# Shaping a nanobody against a YlbF family regulator

A methionine stands out on the helical, glutamine-rich face of the target, a YlbF family regulator from an unclassified Limosilactobacillus. The binder is a nanobody that meets this face mainly through its loops CDR1, CDR2 and CDR3.

Target sequence: MVVNIYDTANEMEEQMNKTQEFTALKKAFADMQADPDSMLLFTKFQSKQMELQKKQQTGQQPTQDEIKEMQDLAQQFSAKPLIKNLMEKEQAMDNMLQQLNEIITGPIRNLYNSVMPNPNQDKDQK

Starting nanobody: QVKLQESGGGLVQPGGSLRLSCASSVPLVGLYGMGWYRQAPGKQRELVAGIKLLSLTNYADSVKGRFTISRDDAKNTVFLQMNSLTTEDTAVYYCNAKQRELGEYVRYWGQGTQVTVSS

Predicted starting complex, target first:
């Protein structure tokens, strides 16, 4: 083996704890856990979401009452400031992970682009 | 497995409007979130707008005040209303859905719809 890419991946995991994105996410999660009303609603929402996902996996459809109950929970859940903040930090973290994936897959994408025509025509070369 | 189908793209003049639709094969309440991404030629794919739960939205700075994401649970569909379009908005627009699966986030992508802003 010329290079062990997993040594680099383990180093990236260690650095993850130091990123602004992960630090903010960790704090947002801790703040929610420290608020009993928000944590109770989070748990209730997660439990109902898992039930719906399980029904999907078994081919069952949710009833109209189940959908309305979930919508009601989601509205209560999204109205909590601590949960809104958590979801904003989750989005920031997701954006970072997406950018990392683009970087990691770049060599494969560049290799295939070198032997194939570019499917997009760049008219203004930006 | 979640399948996503975009529609509503096309050619529009600067200053014009378009409304994109993304139909989901599953009820939206079972998804962690949905969103719209775009990719212009030679650029990285970027988030345009996201919606989680019923109404928790977020937007890229470049589209705030011009674009609005919304959802219709009865139709299992998410929409992106795009107003005051400029040539900088020209891109392939992709619908995205996220679902949590055993400690991981699983992403589903539509095929994309072309939006072209030109005179």
């Amino acid at each position: 083996m010329v290079v062990n890419i997993y040594d680099t991946a383990n180093e990236m995991e260690e650095q993850m704890n130091k990123t602004q994105e992960f630090t903010a996410l960790k704090k947002a999660f801790a703040d929610m856990q420290a608020d009993p009303d928000s944590m109770l609603l989070f748990t209730k929402f997660q439990s109902k979401q898992m039930e719906l996902q399980k029904k999907q996996q078994t081919g069952q459809q949710p009833t109209q009452d189940e959908i309305k109950e979930m919508q009601d929970l989601a509205q209560q859940f999204s109205a909590k400031p601590l949960i809104k903040n958590l979801m904003e930090k989750e989005q920031a973290m997701d954006n970072m992970l997406q950018q990392l994936n683009e970087i990691i897959t770049g060599p494969i994408r560049n290799l295939y682009n070198s032997v194939m025509p570019n499917p997009n025509q760049d008219k203004d070369q930006k | 497995q979640v399948k996503l189908q975009e529609s509503g793209g096309g050619l529009v003049q600067p200053g014009g409007s378009l409304r994109l639709s993304c139909a989901s094969s599953v009820p939206l309440v079972g998804l962690y979130g949905m969103g719209w991404y775009r990719q212009a030629p030679g650029k990285q794919r970027e988030l345009v707008a996201g919606i989680k739960l019923l109404s928790l939205t977020n937007y890229a700075d470049s589209v705030k005040g011009r674009f609005t994401i919304s959802r219709d649970d009865a139709k299992n569909t998410v929409f992106l209303q795009m107003n005051s379009l400029t040539t900088e908005d020209t891109a392939v627009y992709y619908c995205n859905a996220k679902q949590r699966e055993l400690g991981e986030y699983v992403r589903y992508w539509g095929q994309g719809t072309q939006v072209t802003v030109s005179s």

That methionine, Met87, forms a nonpolar patch with target Phe45, Ala74 and Phe77. Numbering runs sequentially along each chain and follows no antibody scheme. All structures and binding effects here are computed, with none measured. Each trial mutates the reference, the best design so far.

## Trial 1: L54F

Binder Leu54, in CDR2, rests against target Gln71, Ala74 and Gln75. Does L54F improve or worsen predicted binding?

Result: Neither; it looks neutral, and Leu54 stays. The ring trades Gln75 for target Met70, while binder Leu53 loses target Ser78. The extra bulk seems only to redistribute packing.

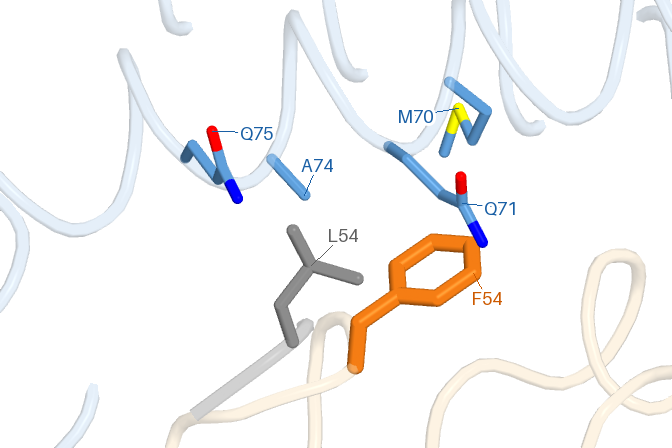
L54F beside target Met70, Gln71, Ala74 and Gln75, with the old side chain gray, the new one orange and target residues blue. In every panel, a dashed line is a polar contact in that particular model; the discussion ignores those that don't recur across predictions.

## Trial 2: R100K

Binder Arg100, in CDR3, makes a backbone hydrogen bond to target Gln53. Does the R100K variant show enhanced predicted affinity over the reference?

Result: No, it is comparable, and is not kept. Lysine preserves both the positive charge and the backbone bond, which may be why little changes.

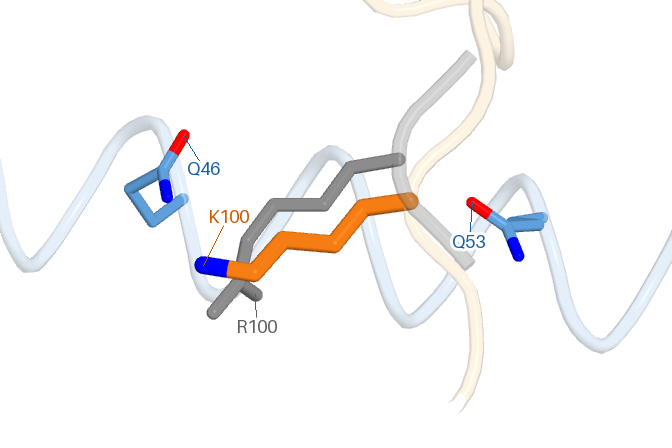
R100K with target Gln46 and Gln53.

## Trial 3: V29I and R107H

Binder Val29, in CDR1, touches target Met70. Arg107, in CDR3, forms a salt bridge with target Asp94 and lies against Gln98. Do V29I and R107H hurt modelled binding?

Result: No, they help greatly, and this design becomes the reference. Ile29 reaches target Gln71 as well as Met70, and His107 hydrogen-bonds to Asp94. Binder Tyr105 settles against target Glu90 and Gln91, while binder Asp73 loses its hydrogen bond to Gln71 and binder Lys98 its salt bridge to Asp94. Better packing may outweigh those losses, but this trial cannot credit either mutation alone.

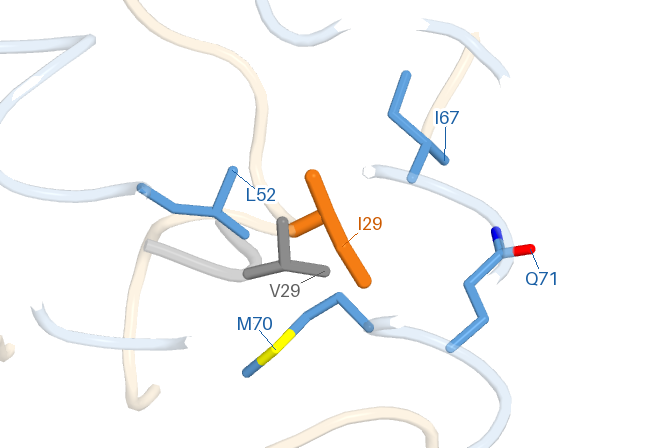
V29I among target Leu52, Ile67, Met70 and Gln71.

## Trial 4: Y32L and R100I

Binder Tyr32, in CDR1, now touches target Phe45, Gln49 and Met87. Binder Arg100 lies against target Phe42, hydrogen-bonds to Gln46 and forms a salt bridge with Glu90. Is Y32L with R100I expected to enhance or reduce affinity?

Result: It is expected to reduce it sharply, so the reference stands. Leu32 keeps only Gln49, and Ile100 has just a backbone hydrogen bond to target Gln53. Binder Tyr105 loses target Gln91 and Asp94, and new salt bridges elsewhere do not compensate. Losing the aromatic ring, arginine's polar contacts or both could explain the drop.

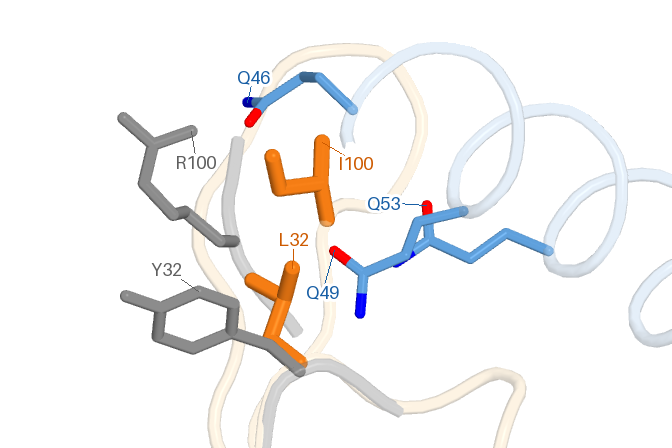
R100I and Y32L near target Gln46, Gln49 and Gln53, with the old binder laid onto the new pose.

## Trial 5: G30I and L53A

Binder Gly30, in CDR1, grazes target Leu52, Gln53 and Gln56. Leu53, in CDR2, nestles among target Phe45, Ala74, Phe77 and Met87. Do G30I and L53A improve or worsen predicted binding?

Result: Neither; the pair looks neutral and is set aside. Ile30 leans on Leu52 and Gln56 and makes a backbone hydrogen bond to Gln53, while binder Ile29 and Leu31 gain backbone bonds to target Gln49. Ala53 reaches only Phe77. Gains in CDR1 may offset lost packing in CDR2.

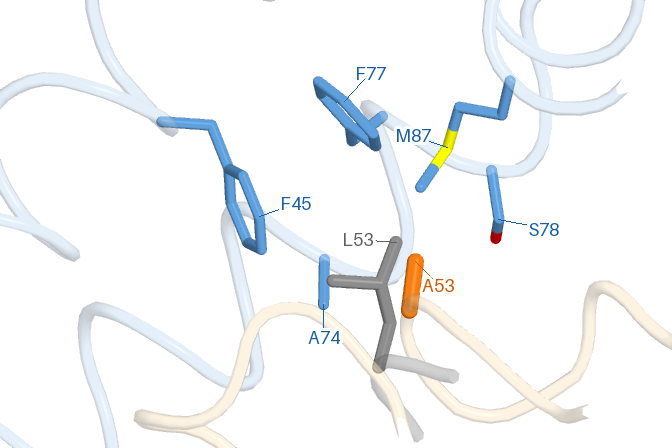
L53A facing target Phe45, Ala74, Phe77, Ser78 and Met87.

## Trial 6: L56Y

Binder Leu56, in CDR2, sits against target Lys84 and Met87. Does the L56Y variant show higher computed affinity than the reference?

Result: No, it is comparable, and Leu56 remains. Tyrosine keeps Met87 and exchanges the Lys84 contact for a hydrogen bond to target Glu88, while binder Tyr32 loses Met87. The trade appears even.

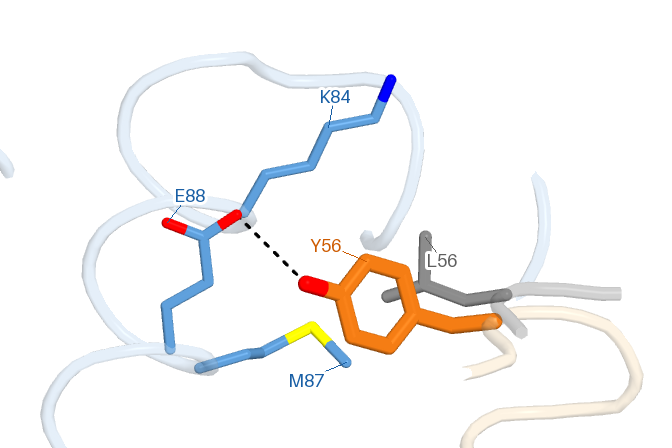
L56Y with target Lys84, Met87 and Glu88.

## Trial 7: V106G

Binder Val106, in CDR3, has no lasting contact with the target. Does V106G hurt predicted binding?

Result: Yes, it hurts badly, and Val106 stays. Glycine also finds no steady partner. Neighbouring Tyr105 loses target Gln91 and Asp94, although binder Tyr37 gains target Gln98. Valine's branched side chain restricts the backbone, so it may hold the loop in a shape that presents Tyr105.

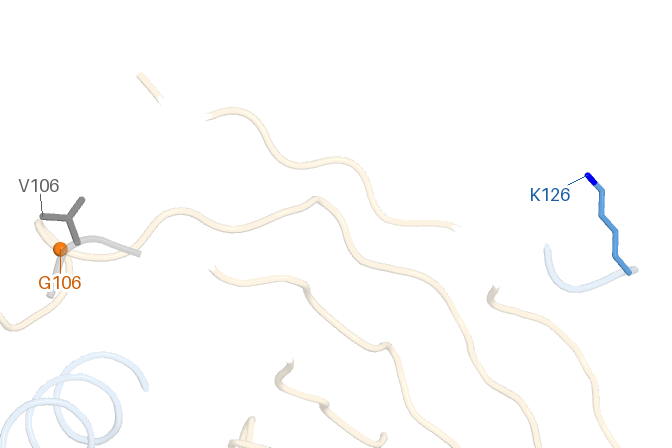
V106G with target Lys126.

## Trial 8: L54I

In this reference, binder Leu54 touches target Gln71 and Gln75. Is L54I expected to be affinity-enhancing or affinity-reducing?

Result: It is expected to be neither, and is not adopted. Isoleucine keeps Gln71 and swaps Gln75 for target Ala74. Together with L54F, this suggests that the position tolerates differently shaped nonpolar side chains.

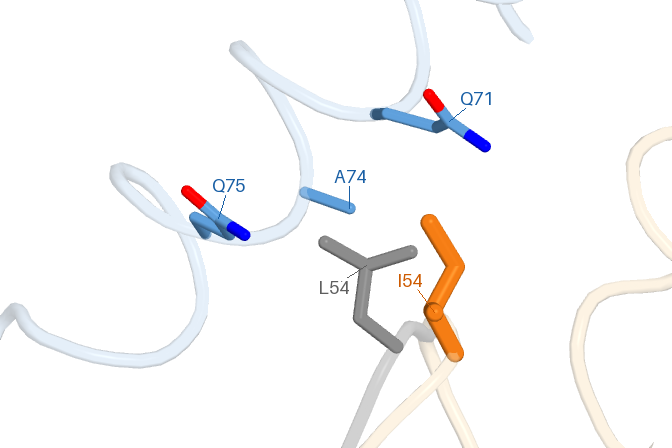
L54I beside target Gln71, Ala74 and Gln75.

## Trial 9: G30V

Binder Gly30, lacking a side chain, only brushes target Leu52, Gln53 and Gln56. Does G30V improve or worsen modelled binding?

Result: It improves it, and Val30 joins the reference. Valine rests against Gln56, probably filling space that glycine leaves empty, and may also stiffen CDR1. This fits the idea that Ile30 offsets a cost of L53A in trial 5.

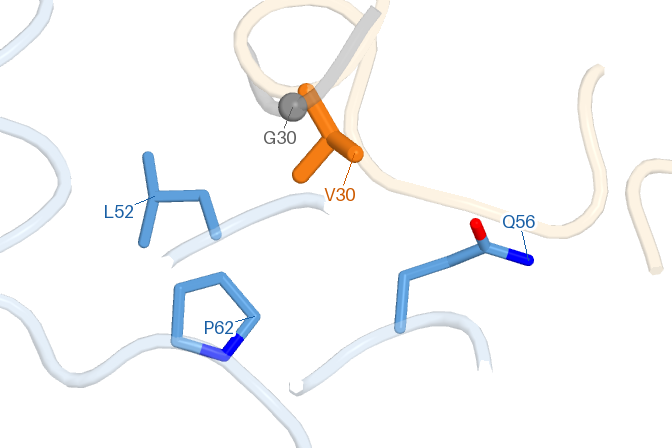
G30V near target Leu52, Gln56 and Pro62.

## Trial 10: L54M and R100F

Binder Leu54 contacts target Gln71. Binder Arg100 hydrogen-bonds to target Gln46, makes a backbone bond to Gln53 and pairs with the charge of Glu90. Does the variant with L54M and R100F show enhanced predicted affinity?

Result: No, it is diminished, and both mutations are dropped. Met54 still touches Gln71, but Phe100 merely skims Gln46 and Gln53, and binder His107 loses its packing against target Asp94. Phenylalanine cannot replace arginine's polar bonds, a plausible cause, although neither mutation is tested alone.

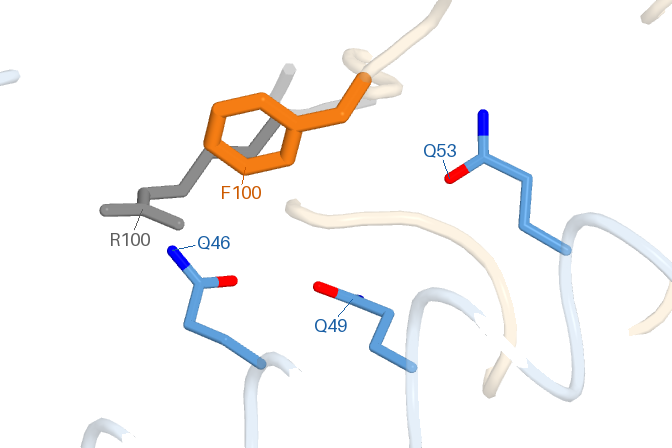
R100F near target Gln46, Gln49 and Gln53, with the old binder superimposed on the new pose.

## Trial 11: G103R

Binder Gly103, in CDR3, makes only glancing contact with target Glu90. Does G103R hurt computed binding?

Result: Yes, it hurts, and Gly103 stays. Despite its opposite charge, arginine forms no lasting contact with Glu90 or any other target residue. The pose shifts: binder Ile29 moves from target Met70 and Gln71 to Gln49, Leu52 and Pro62, and binder Leu53 loses target Ala74. The loop may need glycine's small size or backbone freedom.

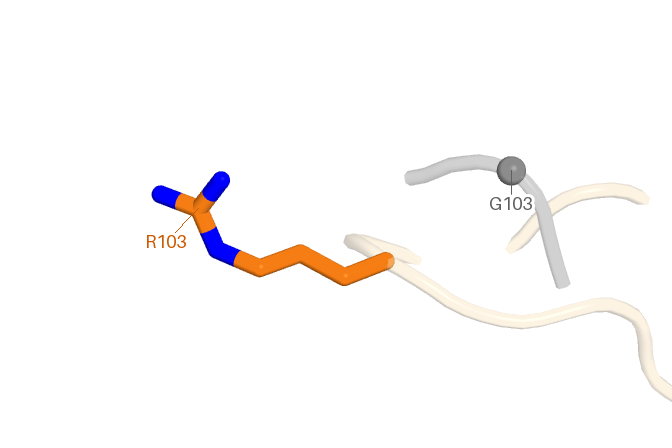
G103R, with the old binder laid onto the new pose and no target residue close enough to draw.

## Trial 12: I29V

Binder Ile29 lies against target Ile67, Met70 and Gln71. Is I29V, a return to the starting residue, expected to enhance or reduce affinity?

Result: It is expected to do neither, and Ile29 remains. Valine keeps Ile67 and Met70 while giving up Gln71. This hints that R107H matters more in trial 3, though the comparison now includes Val30.

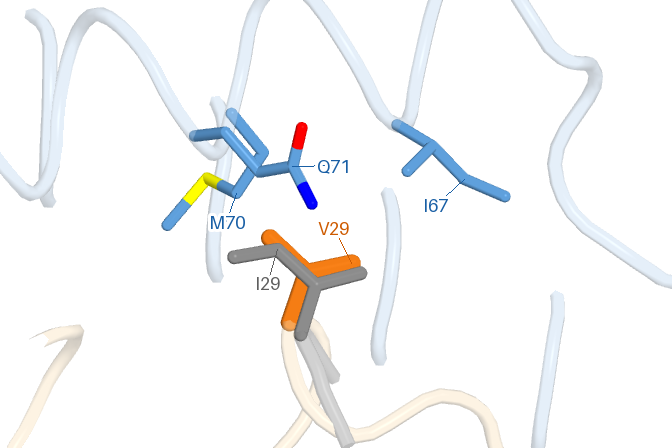
I29V with target Ile67, Met70 and Gln71.

## Trial 13: G103D and Y105H

In CDR3, binder Gly103 grazes target Glu90, while binder Tyr105 spreads across target Glu90, Gln91 and Asp94. Do G103D and Y105H improve or worsen predicted binding?

Result: They worsen it greatly, and the reference stands. Neither new residue holds a steady target contact, the pose shifts, and binder His107 stops packing against Asp94. Aspartate may distort the loop or be repelled by Glu90, and the smaller histidine may fail to span tyrosine's surface. Their effects cannot be separated here.

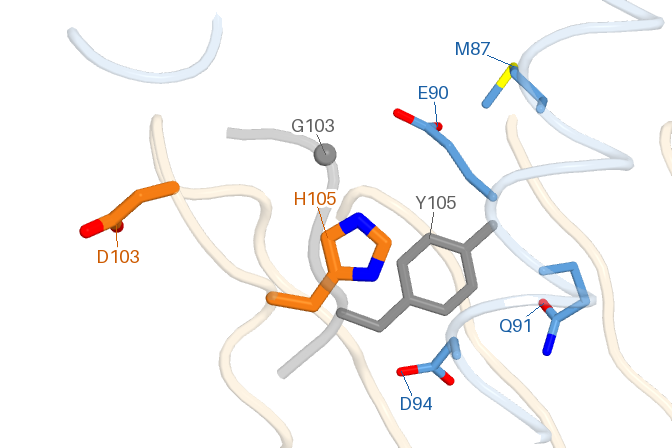
Y105H and G103D with target Met87, Glu90, Gln91 and Asp94.

## Trial 14: E104L

Binder Glu104, in CDR3, has no consistent partner on the target. Does the E104L variant show enhanced modelled affinity over the reference?

Result: Yes, it is enhanced, and this becomes the reference. Leucine only brushes target Leu97, so the contacts do little to explain the gain. Removing a negative charge from a loop that faces target Glu90 and Asp94 may help.

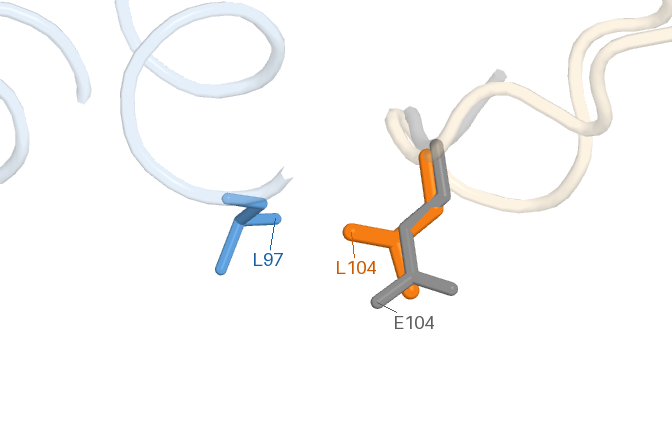
E104L beside target Leu97.

## Trial 15: K52L and Q99H

Binder Lys52, in CDR2, leans on target Met87 and hydrogen-bonds to Gln91. Gln99, in CDR3, touches target Gln53. Do K52L and Q99H hurt predicted binding?

Result: No, it is essentially unchanged, and neither is kept. The leucine retains Met87 but loses the bond to Gln91, while His99 adds a hydrogen bond to Gln53. Some packing against target Ser78, Glu90 and Gln98 also disappears. Gains and losses may cancel.

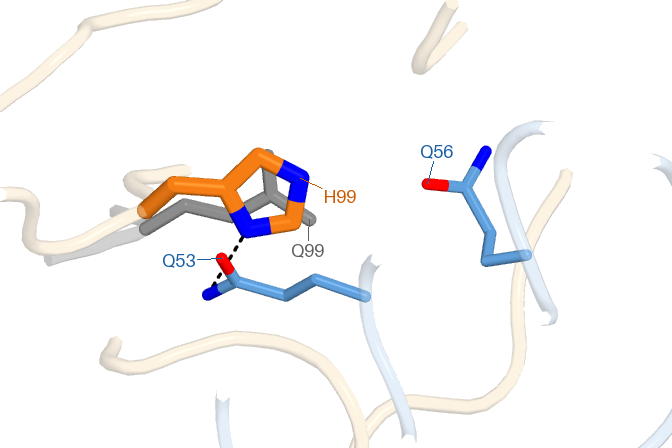
Q99H with target Gln53 and Gln56.

## Trial 16: G103I

Binder Gly103 still sits just within reach of target Glu90. Is G103I expected to be affinity-enhancing or affinity-reducing?

Result: It is expected to be strongly reducing, and is discarded. Isoleucine finds no steady partner. Binder Tyr32, Leu54 and Leu104 gain contacts with target Phe45, Ala74 and Glu90 respectively, which does not explain the decline. Every variant replacing Gly103 fares worse, suggesting that the loop's shape depends on glycine.

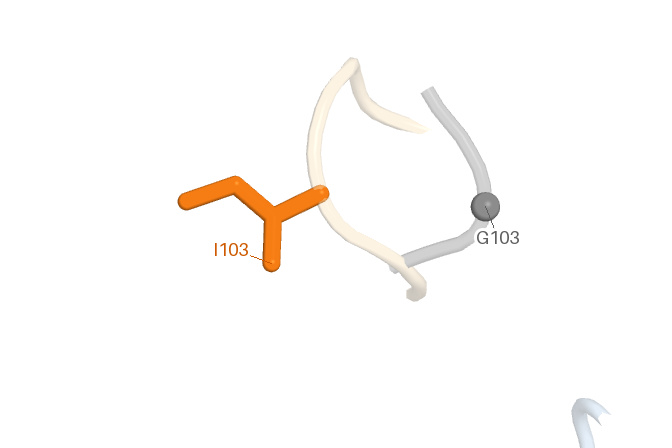
G103I, with the old binder overlaid on the new pose and no target residue near enough to show.

## The final design

The best design comes from trial 14 and carries V29I, G30V, E104L and R107H. Its predicted binding is far better than that of the starting nanobody, and its interface is modelled with confidence.

Final sequence: QVKLQESGGGLVQPGGSLRLSCASSVPLIVLYGMGWYRQAPGKQRELVAGIKLLSLTNYADSVKGRFTISRDDAKNTVFLQMNSLTTEDTAVYYCNAKQRELGLYVHYWGQGTQVTVSS

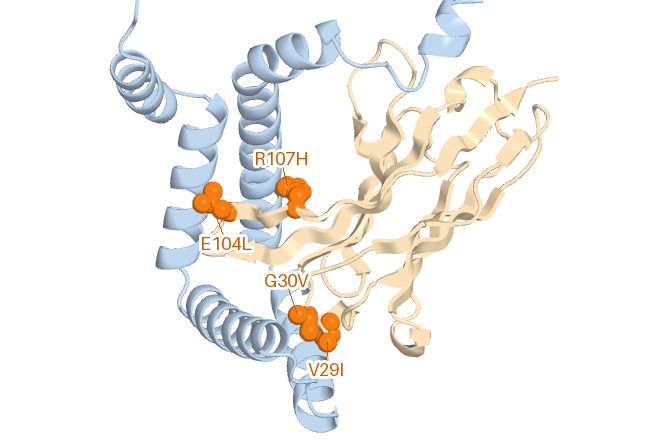
The whole final complex, with the target pale blue, the binder pale orange and side chains that differ from the start as orange spheres.

## What this target wants from a binder

The predictions favor nonpolar packing from CDR1 and CDR2. Isoleucine or valine suits binder position 29 against target Met70, and valine at 30 does better than glycine against target Gln56. Binder Leu53 covers the patch of target Phe45, Ala74, Phe77 and Met87, though its contribution is never isolated. Binder Tyr32, Lys52 and Leu56 also gather around Met87. Position 54 accepts leucine, isoleucine or phenylalanine, and 56 accepts leucine or tyrosine.

In CDR3, the favored design meets target Glu90 and Gln46 with positively charged Arg100, lays the Tyr105 ring across target Glu90, Gln91 and Asp94, and hydrogen-bonds to Asp94 through His107. Residues with little direct contact matter too: the predictions prefer glycine at 103, leucine over glutamate at 104, and valine over glycine at 106.

They argue against replacing Gly103 or removing the side chain at 106. Less certainly, since the evidence comes from paired mutations, they also disfavor a nonpolar residue at 100 and the loss of tyrosine at 32 or 105.